Designing a minibinder against an anti-anti-sigma factor

How does a small helical protein hold on to a surface that is part grease and part acid? Exposed hydrocarbon is best covered by more hydrocarbon, while carboxylates are costly to bury without a charged or polar partner. Our target, an anti-anti-sigma factor from Intrasporangiaceae, puts both kinds of chemistry side by side. Every structure and binding effect we discuss is calculated, and none has been measured.

Here is the target: MHDFSVGLSTDRGVAHVRLAGELDLAASDLFEPVVGQVLWLGVPRVWVELDRLWFCDVAGVRQLVDAYQRWREHGLAVGLRGARSPVRQVFTLTGHGHLLGVPSTDL

And here is the 86-residue starting binder: SSEETPEPFREKLIEFLDQVAERIAIGRGDGDAAQIKREATRLALRLLEENEDNEEVREIIAERLIVFDAAVTRIIRRRRRRRRRR

Co-folded model of the target and the binder:
């Protein structure tokens, strides 16, 4: 059983992409259009909110990394935040942990 | 000191992942493949936690999961292309 959703909103020149559920290969049908929509917005910054994502696999991380790179290539400042286990662990396992920033409980 | 050698653990993990990939390749549906990728990911993360003091084993676990995921992803994509070509 697969459960994934993505939302897009803007606030004061920042796009917020909110992911929820399970990020895997099946998510591409919902996620890829949003990647393009962010480019059409013409905003200088994107925050990807991962706090409602409770699972991802290697293919899922790859989709996020590809989106990150595509937005960066078009000049956007991009940040990923809110990732928790096990999502953070899969990013680390694939060598992309550096994209996630510092966990909020680091204090 | 390491009482458990990486060789037997490595062999079990590889065998499990290879057997799973073969079952998927023989024509199971996408739902089975997605569930199996999820279970393999959760297994690998548990094994990483259980072996946090053994870098060689941790590297093997990570490498094998990545290879497994790519292989299963390719199978799922090939099945999707066949359905869309109708």
């Amino acid at each position: 059983m697969h459960d994934f959703s993505v939302g897009l909103s803007t606030d004061r020149g920042v796009a917020h992409v909110r992911l929820a559920g399970e990020l895997d290969l099946a998510a591409s049908d919902l996620f890829e259009p949003v990647v393009g929509q962010v480019l059409w917005l013409g905003v200088p910054r994107v925050w990807v909110e991962l706090d409602r994502l409770w699972f991802c696999d290697v293919a899922g991380v790859r989709q996020l990394v590809d989106a990150y790179q595509r937005w960066r290539e078009h000049g956007l400042a991009v940040g990923l935040r809110g990732a928790r286990s096990p999502v953070r662990q899969v990013f680390t396992l694939t060598g992309h942990g550096h994209l996630l920033g510092v966990p909020s409980t680091d204090l | 000191s390491s009482e458990e050698t990486p060789e037997p653990f490595r062999e079990k993990l590889i065998e499990f992942l290879d057997q799973v990939a073969e079952r998927i390749a023989i024509g199971r549906g996408d739902g089975d493949a997605a569930q199996i990728k999820r279970e393999a990911t959760r297994l690998a993360l548990r094994l990483l936690e259980e072996n946090e003091d053994n870098e060689e084993v941790r590297e093997i676990i990570a490498e094998r999961l990545i290879v497994f995921d790519a292989a299963v992803t390719r199978i799922i994509r090939r099945r999707r292309r066949r359905r869309r070509r109708r």

The binder's second helix brings Lys37 and Arg38 to the target's Asp57 and Glu22, Thr41 to its Phe55, and Leu45 and Leu48 to its helical stretch from Pro86 to Leu93. The third helix lies across the target's Leu93, Thr94, Val58 and Leu25. Each round alters the best design so far, which we call the baseline.

Round one makes the changes I76K, R77Q and R84L, and the design is predicted to bind far more weakly. The binder's Ile76 and Arg77 had both rested on the target's Leu25, while its Arg84 had no lasting partner. A charged lysine may cover leucine poorly, but the variant has no reliable placement on the target, so we cannot inspect its contacts.

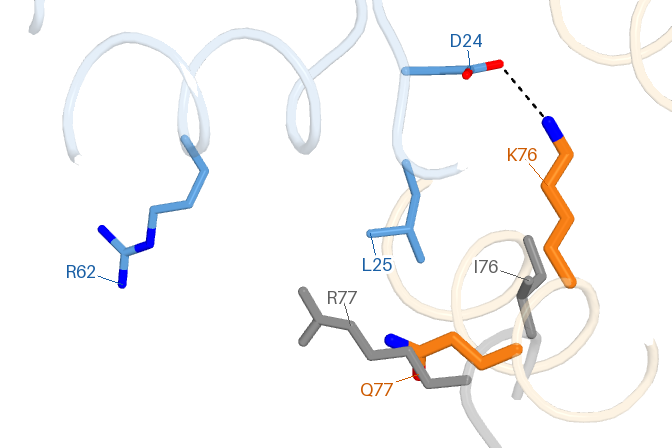
I76K and R77Q near the target's Asp24, Leu25 and Arg62, with old side chains gray, new ones orange and target residues blue. In every panel, a dashed line is a polar contact in that particular model; only those that persist from model to model count as bonds in the text.

Round two tries D69Q, I76L and R80H, and ranks far lower. The binder's Asp69 sits close to the target's Asp57, an apparent charge conflict, yet it also hydrogen-bonds to the backbone of the target's Val58 and Ala59. Glutamine removes the charge and lengthens the side chain, and this combination finds no convincing fit.

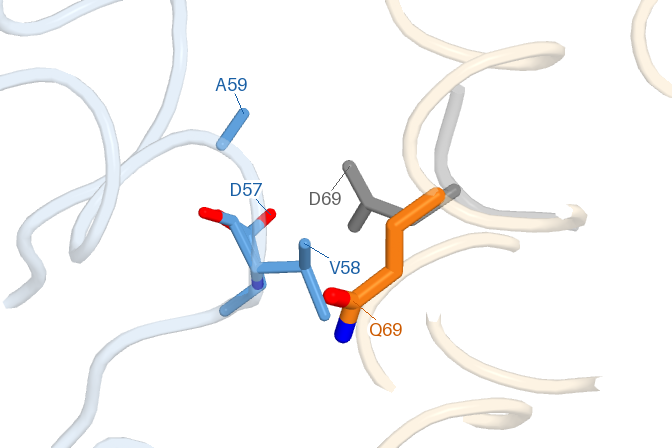
D69Q, drawn on the baseline's pose, beside the target's Asp57, Val58 and Ala59.

With R42K, D69R and R80Q, round three gives a much poorer predicted binder. Arginine at binder position 69 might seem a natural partner for the target's Asp57, but it cannot accept hydrogen bonds from backbone NH groups as aspartate can. The two arginines replaced had only grazed the target. The docking is again uncertain.

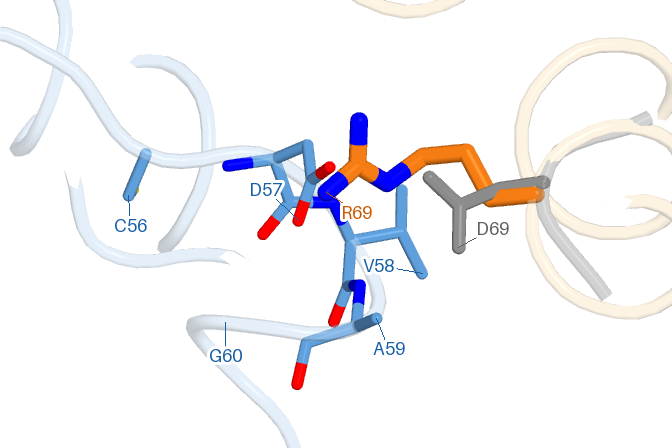
D69R, drawn on the baseline's pose, beside target residues Cys56 through Gly60.

Round four combines D69L, T73V and R84K, and comes out far behind in the prediction. Leucine and valine offer hydrocarbon where the binder meets the target's Val58 and Leu25, but leucine's side chain makes no hydrogen bonds. No dependable complex emerges.

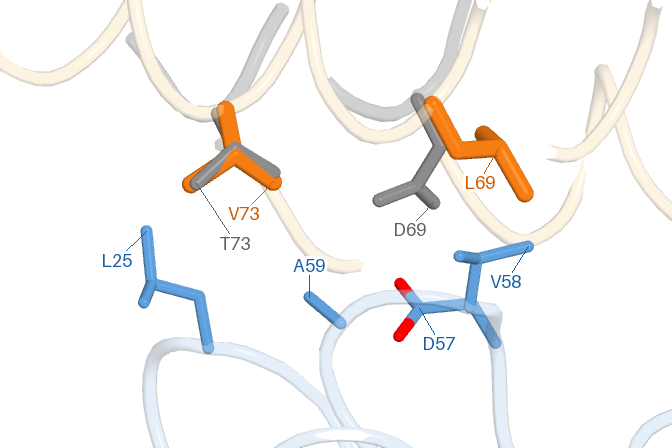
D69L and T73V, drawn on the baseline's pose, near the target's Leu25, Asp57, Val58 and Ala59.

Round five brings D69E, I76V and R80E, which the model finds much less likely to bind. Glutamate keeps the carboxylate of the binder's Asp69 but carries it one carbon farther out, so reach may matter as well as charge. With two other changes beside the target's Leu25 and no trustworthy arrangement to examine, that remains an inference.

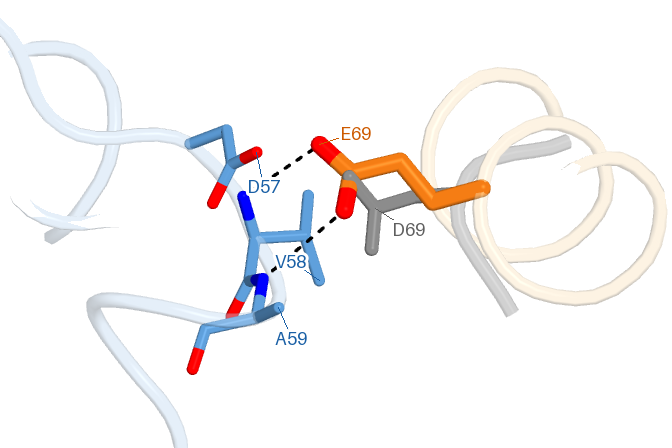
D69E beside the target's Asp57, Val58 and Ala59.

In round six the only change is A62G, and it is predicted to weaken binding. The binder's Ala62 had pressed against the target's Leu93, which glycine hardly reaches. The binder's Thr41 gains contact with the target's Asp57 without making up the difference. Glycine probably leaves a gap, and it also tends to loosen a helix.

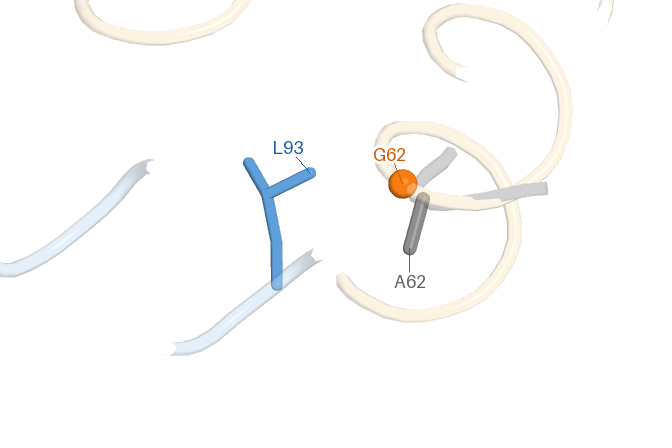
A62G beside the target's Leu93.

Round seven, with R38N, L65F and R80W, ranks much lower. The binder's Arg38 had paired with the target's Glu22 and lain against its Phe55, and short, neutral asparagine is ill suited to that double job. Phenylalanine adds bulk where the binder's Leu65 met the target's Val58 and Leu93. The model cannot settle on a fit, so the cause stays open.

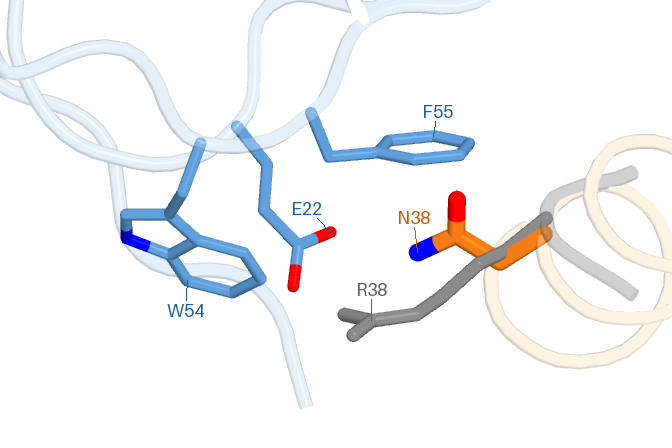
R38N, drawn on the baseline's pose, near the target's Glu22, Trp54 and Phe55.

In round eight the only change is A34R, and it is predicted to strengthen binding. Alanine at this second-helix position had no steady contact. Arginine reaches the target's Glu22 and Asp24, forms salt bridges with them, and leans on its Ala26. A long, positive side chain suits this acidic loop, and here we can credit the one change. Arg34 joins the baseline.

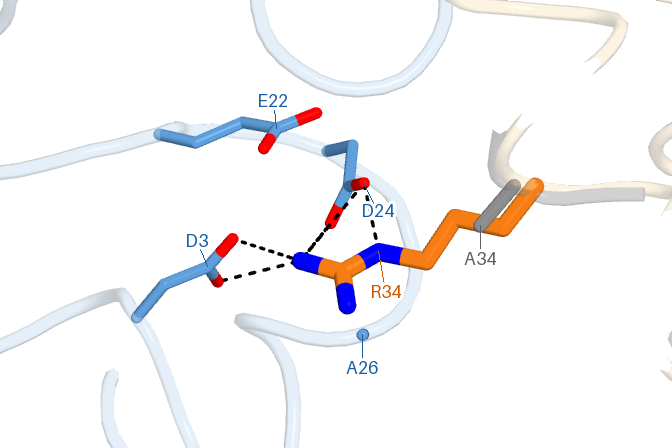
A34R near the target's Asp3, Glu22, Asp24 and Ala26.

Round nine introduces R34Y, R38K and D69Y, and yields a far poorer predicted binder. Tyrosine cannot keep the salt bridges of the binder's Arg34, and a second tyrosine puts a large ring where its Asp69 approached the target's backbone. Either could contribute, but there is no credible placement to tell us.

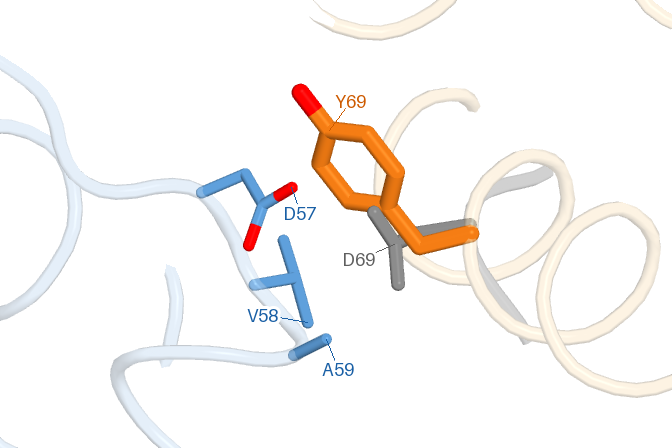
D69Y beside the target's Asp57, Val58 and Ala59.

Round ten tests R34Q, L45V and R80Y, and comes out behind in the prediction. The binder's Gln34 still touches the target's Asp24, but the salt bridges are gone. Its shorter Val45 meets the target's Pro86 and Gln89, giving up Val90, and its Tyr80 finds no regular partner. The lost charge pairing is a plausible cause, though not an isolated one.

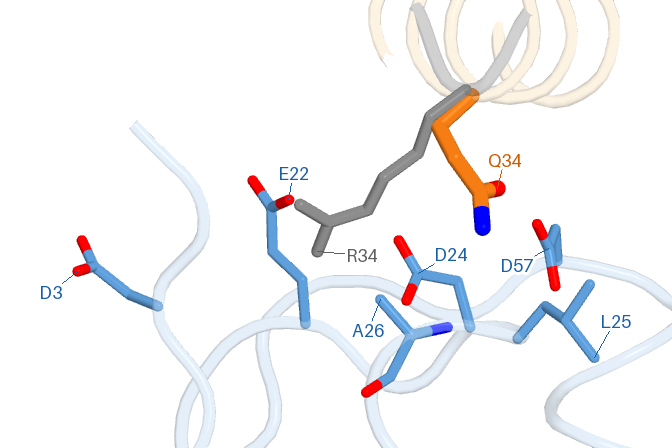
R34Q near the target's Glu22, Asp24, Leu25 and Ala26.

Round eleven makes P8R, L48A and E49Q, and the result ranks higher. The binder's Arg8 is away from the interface, its Ala48 mostly withdraws from the target's Leu93, and its Gln49 only brushes the target's Gln89. The binder's Ile61 now meets that leucine as its Leu65 and Ile66 leave, while its Arg38 gains the target's Trp54 and its Arg34 slips off Ala26. Removing an acid may suit an acidic target, but these contacts do not clearly explain the gain. All three changes carry forward.

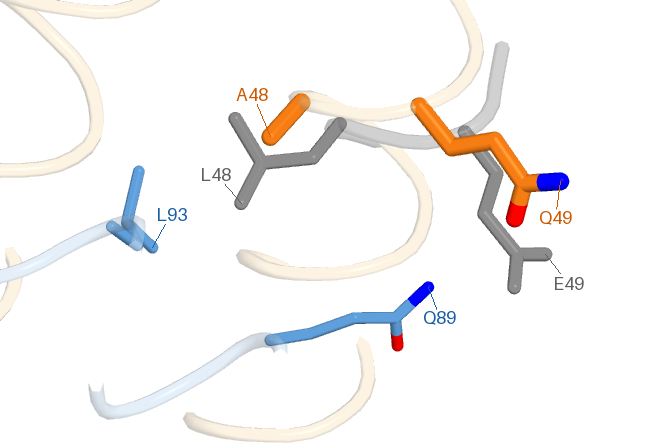
L48A and E49Q near the target's Gln89 and Leu93.

Round twelve applies R58V, A62S and I76L, giving a design that is more likely to bind, by the model. The binder's Ser62 keeps alanine's contact with the target's Leu93 and adds a hydrogen bond to that residue's backbone. Binder position 58 still only skims that leucine, and the binder's Leu76 covers the target's Leu25 as isoleucine did. The binder's Asp69 also settles against the target's Ala59, while its Ile66 leaves the target's Val58. The hydroxyl is an appealing explanation, though it is never tested alone. All three changes enter the baseline.

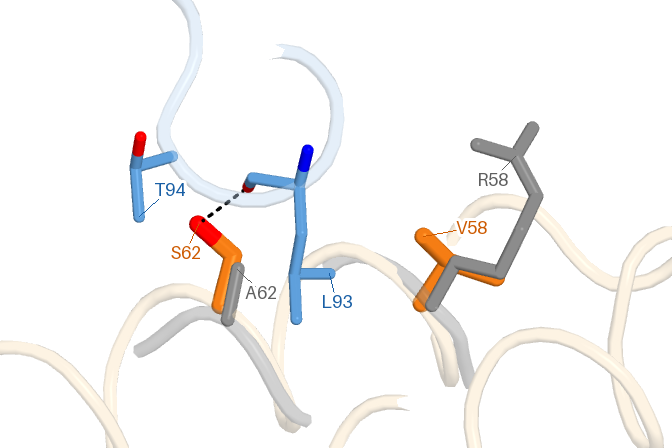
A62S and R58V near the target's Leu93 and Thr94.

In round thirteen we have E22P, V57I and V67R, together predicted to weaken binding. None of these binder positions holds a contact with the target, before or after, and the previous round's shifts at the binder's Asp69 and Ile66 reverse. Proline within the first helix may disturb the fold, but the contacts offer little explanation.

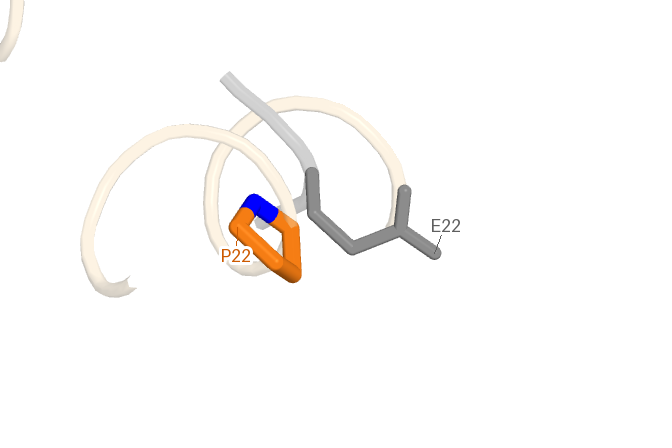
E22P in the binder, with no target residue close enough to draw.

Round fourteen combines R34F, S62A and I66F, and falls far behind in the prediction. The binder's Phe34 lies against the target's Asp24, Leu25 and Ala26 without any salt bridge, and its Ala62 loses the backbone hydrogen bond. Its Phe66 trades the target's Thr94 for Val58. The binder's Arg38 picks up the target's Asp24 and the packing around the target's Leu93 rearranges, but this apparently cannot replace the lost polar contacts.

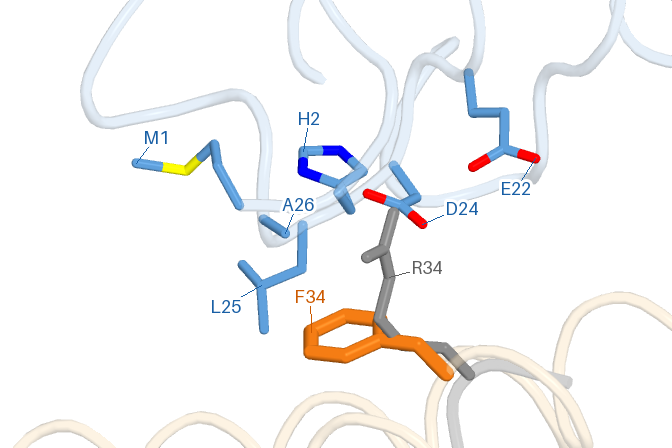
R34F near the target's Glu22, Asp24, Leu25 and Ala26.

With R38W, V58M and R80I, round fifteen produces a poorer predicted binder. The binder's Trp38 keeps touching the target's Phe55 and hydrogen-bonds to its Asp24, but neither it nor the binder's Arg34 now forms a salt bridge with the target's Glu22. The binder's Ile80 meets the target's Leu25, where arginine in the current baseline pairs with the target's Asp29. Its Met58 adds little. Lost charge pairing is again the likely cost.

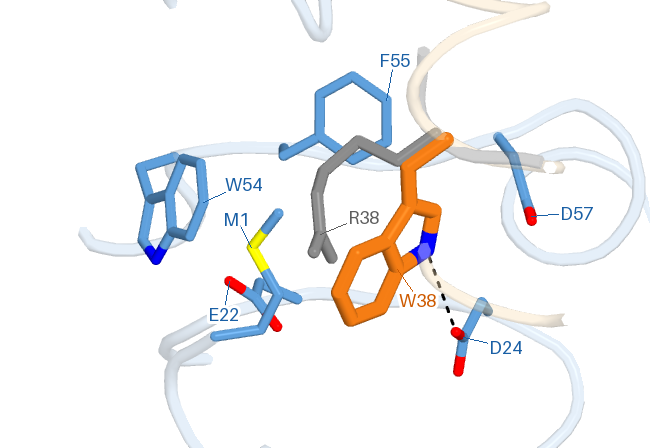
R38W near the target's Glu22, Asp24, Trp54 and Phe55.

Round sixteen tries R38K, V58I and L76T, and ranks about level with the baseline, which we keep. The binder's Lys38 preserves the salt bridge to the target's Glu22 and the contact with Phe55, though not Trp54. Its Thr76 still meets the target's Leu25, and its Ile58 stays marginal. Lysine therefore seems acceptable at binder position 38, which points toward the tyrosines as the trouble in round nine.

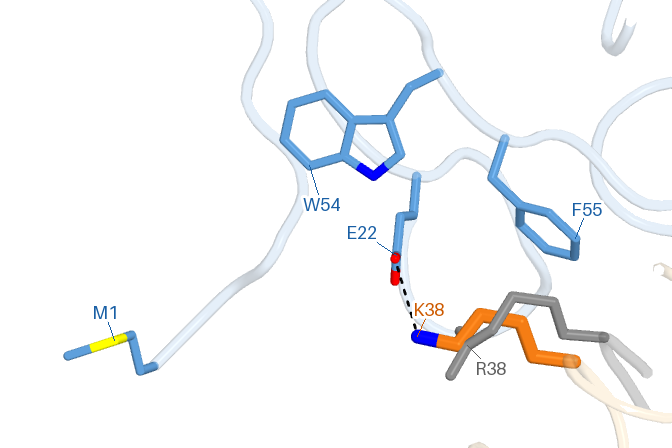
R38K near the target's Met1, Glu22, Trp54 and Phe55.

The best design overall is the one from round twelve, carrying P8R, A34R, L48A, E49Q, R58V, A62S and I76L. It ranks far above the start, and its modelled interface is confident.

Its sequence is: SSEETPERFREKLIEFLDQVAERIAIGRGDGDARQIKREATRLALRLAQENEDNEEVVEIISERLIVFDAAVTRILRRRRRRRRRR

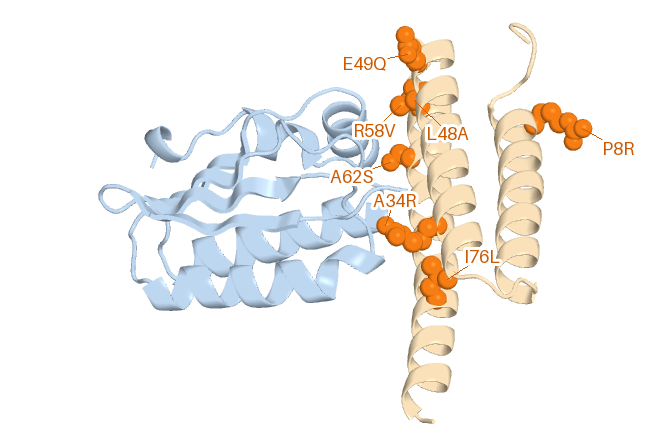
The whole final complex, with the target pale blue, the binder pale orange and side chains that differ from the start as orange spheres.

So what does this target want? The predictions favor long, positive side chains facing its acids: arginine at binder position 34 for Glu22 and Asp24, and arginine or lysine at 38 for Glu22 and Phe55. The binder's Lys37 and Arg80 extend that pattern to the target's Asp57 and Asp29. The predictions also favor keeping the binder's Asp69 against the target's backbone at Ala59, despite the neighboring like charge. Every replacement ranks far lower, although always alongside other changes.

For the greasy regions, the favored design sets binder residues Leu45 and Ile61 around the target's Leu93, with a small side chain at 62, serine being the best seen, and room for alanine at 48. The binder's Leu65 and Ile66 cover the target's Val58 and Thr94, and its Thr73, Leu76 and Arg77 cover the target's Leu25, with threonine also tolerated at 76. The predictions argue against glycine at binder position 62 and, less directly, against neutral or aromatic residues at 34 and 38, where touching the acidic loop appears to be a poor substitute for matching its charge.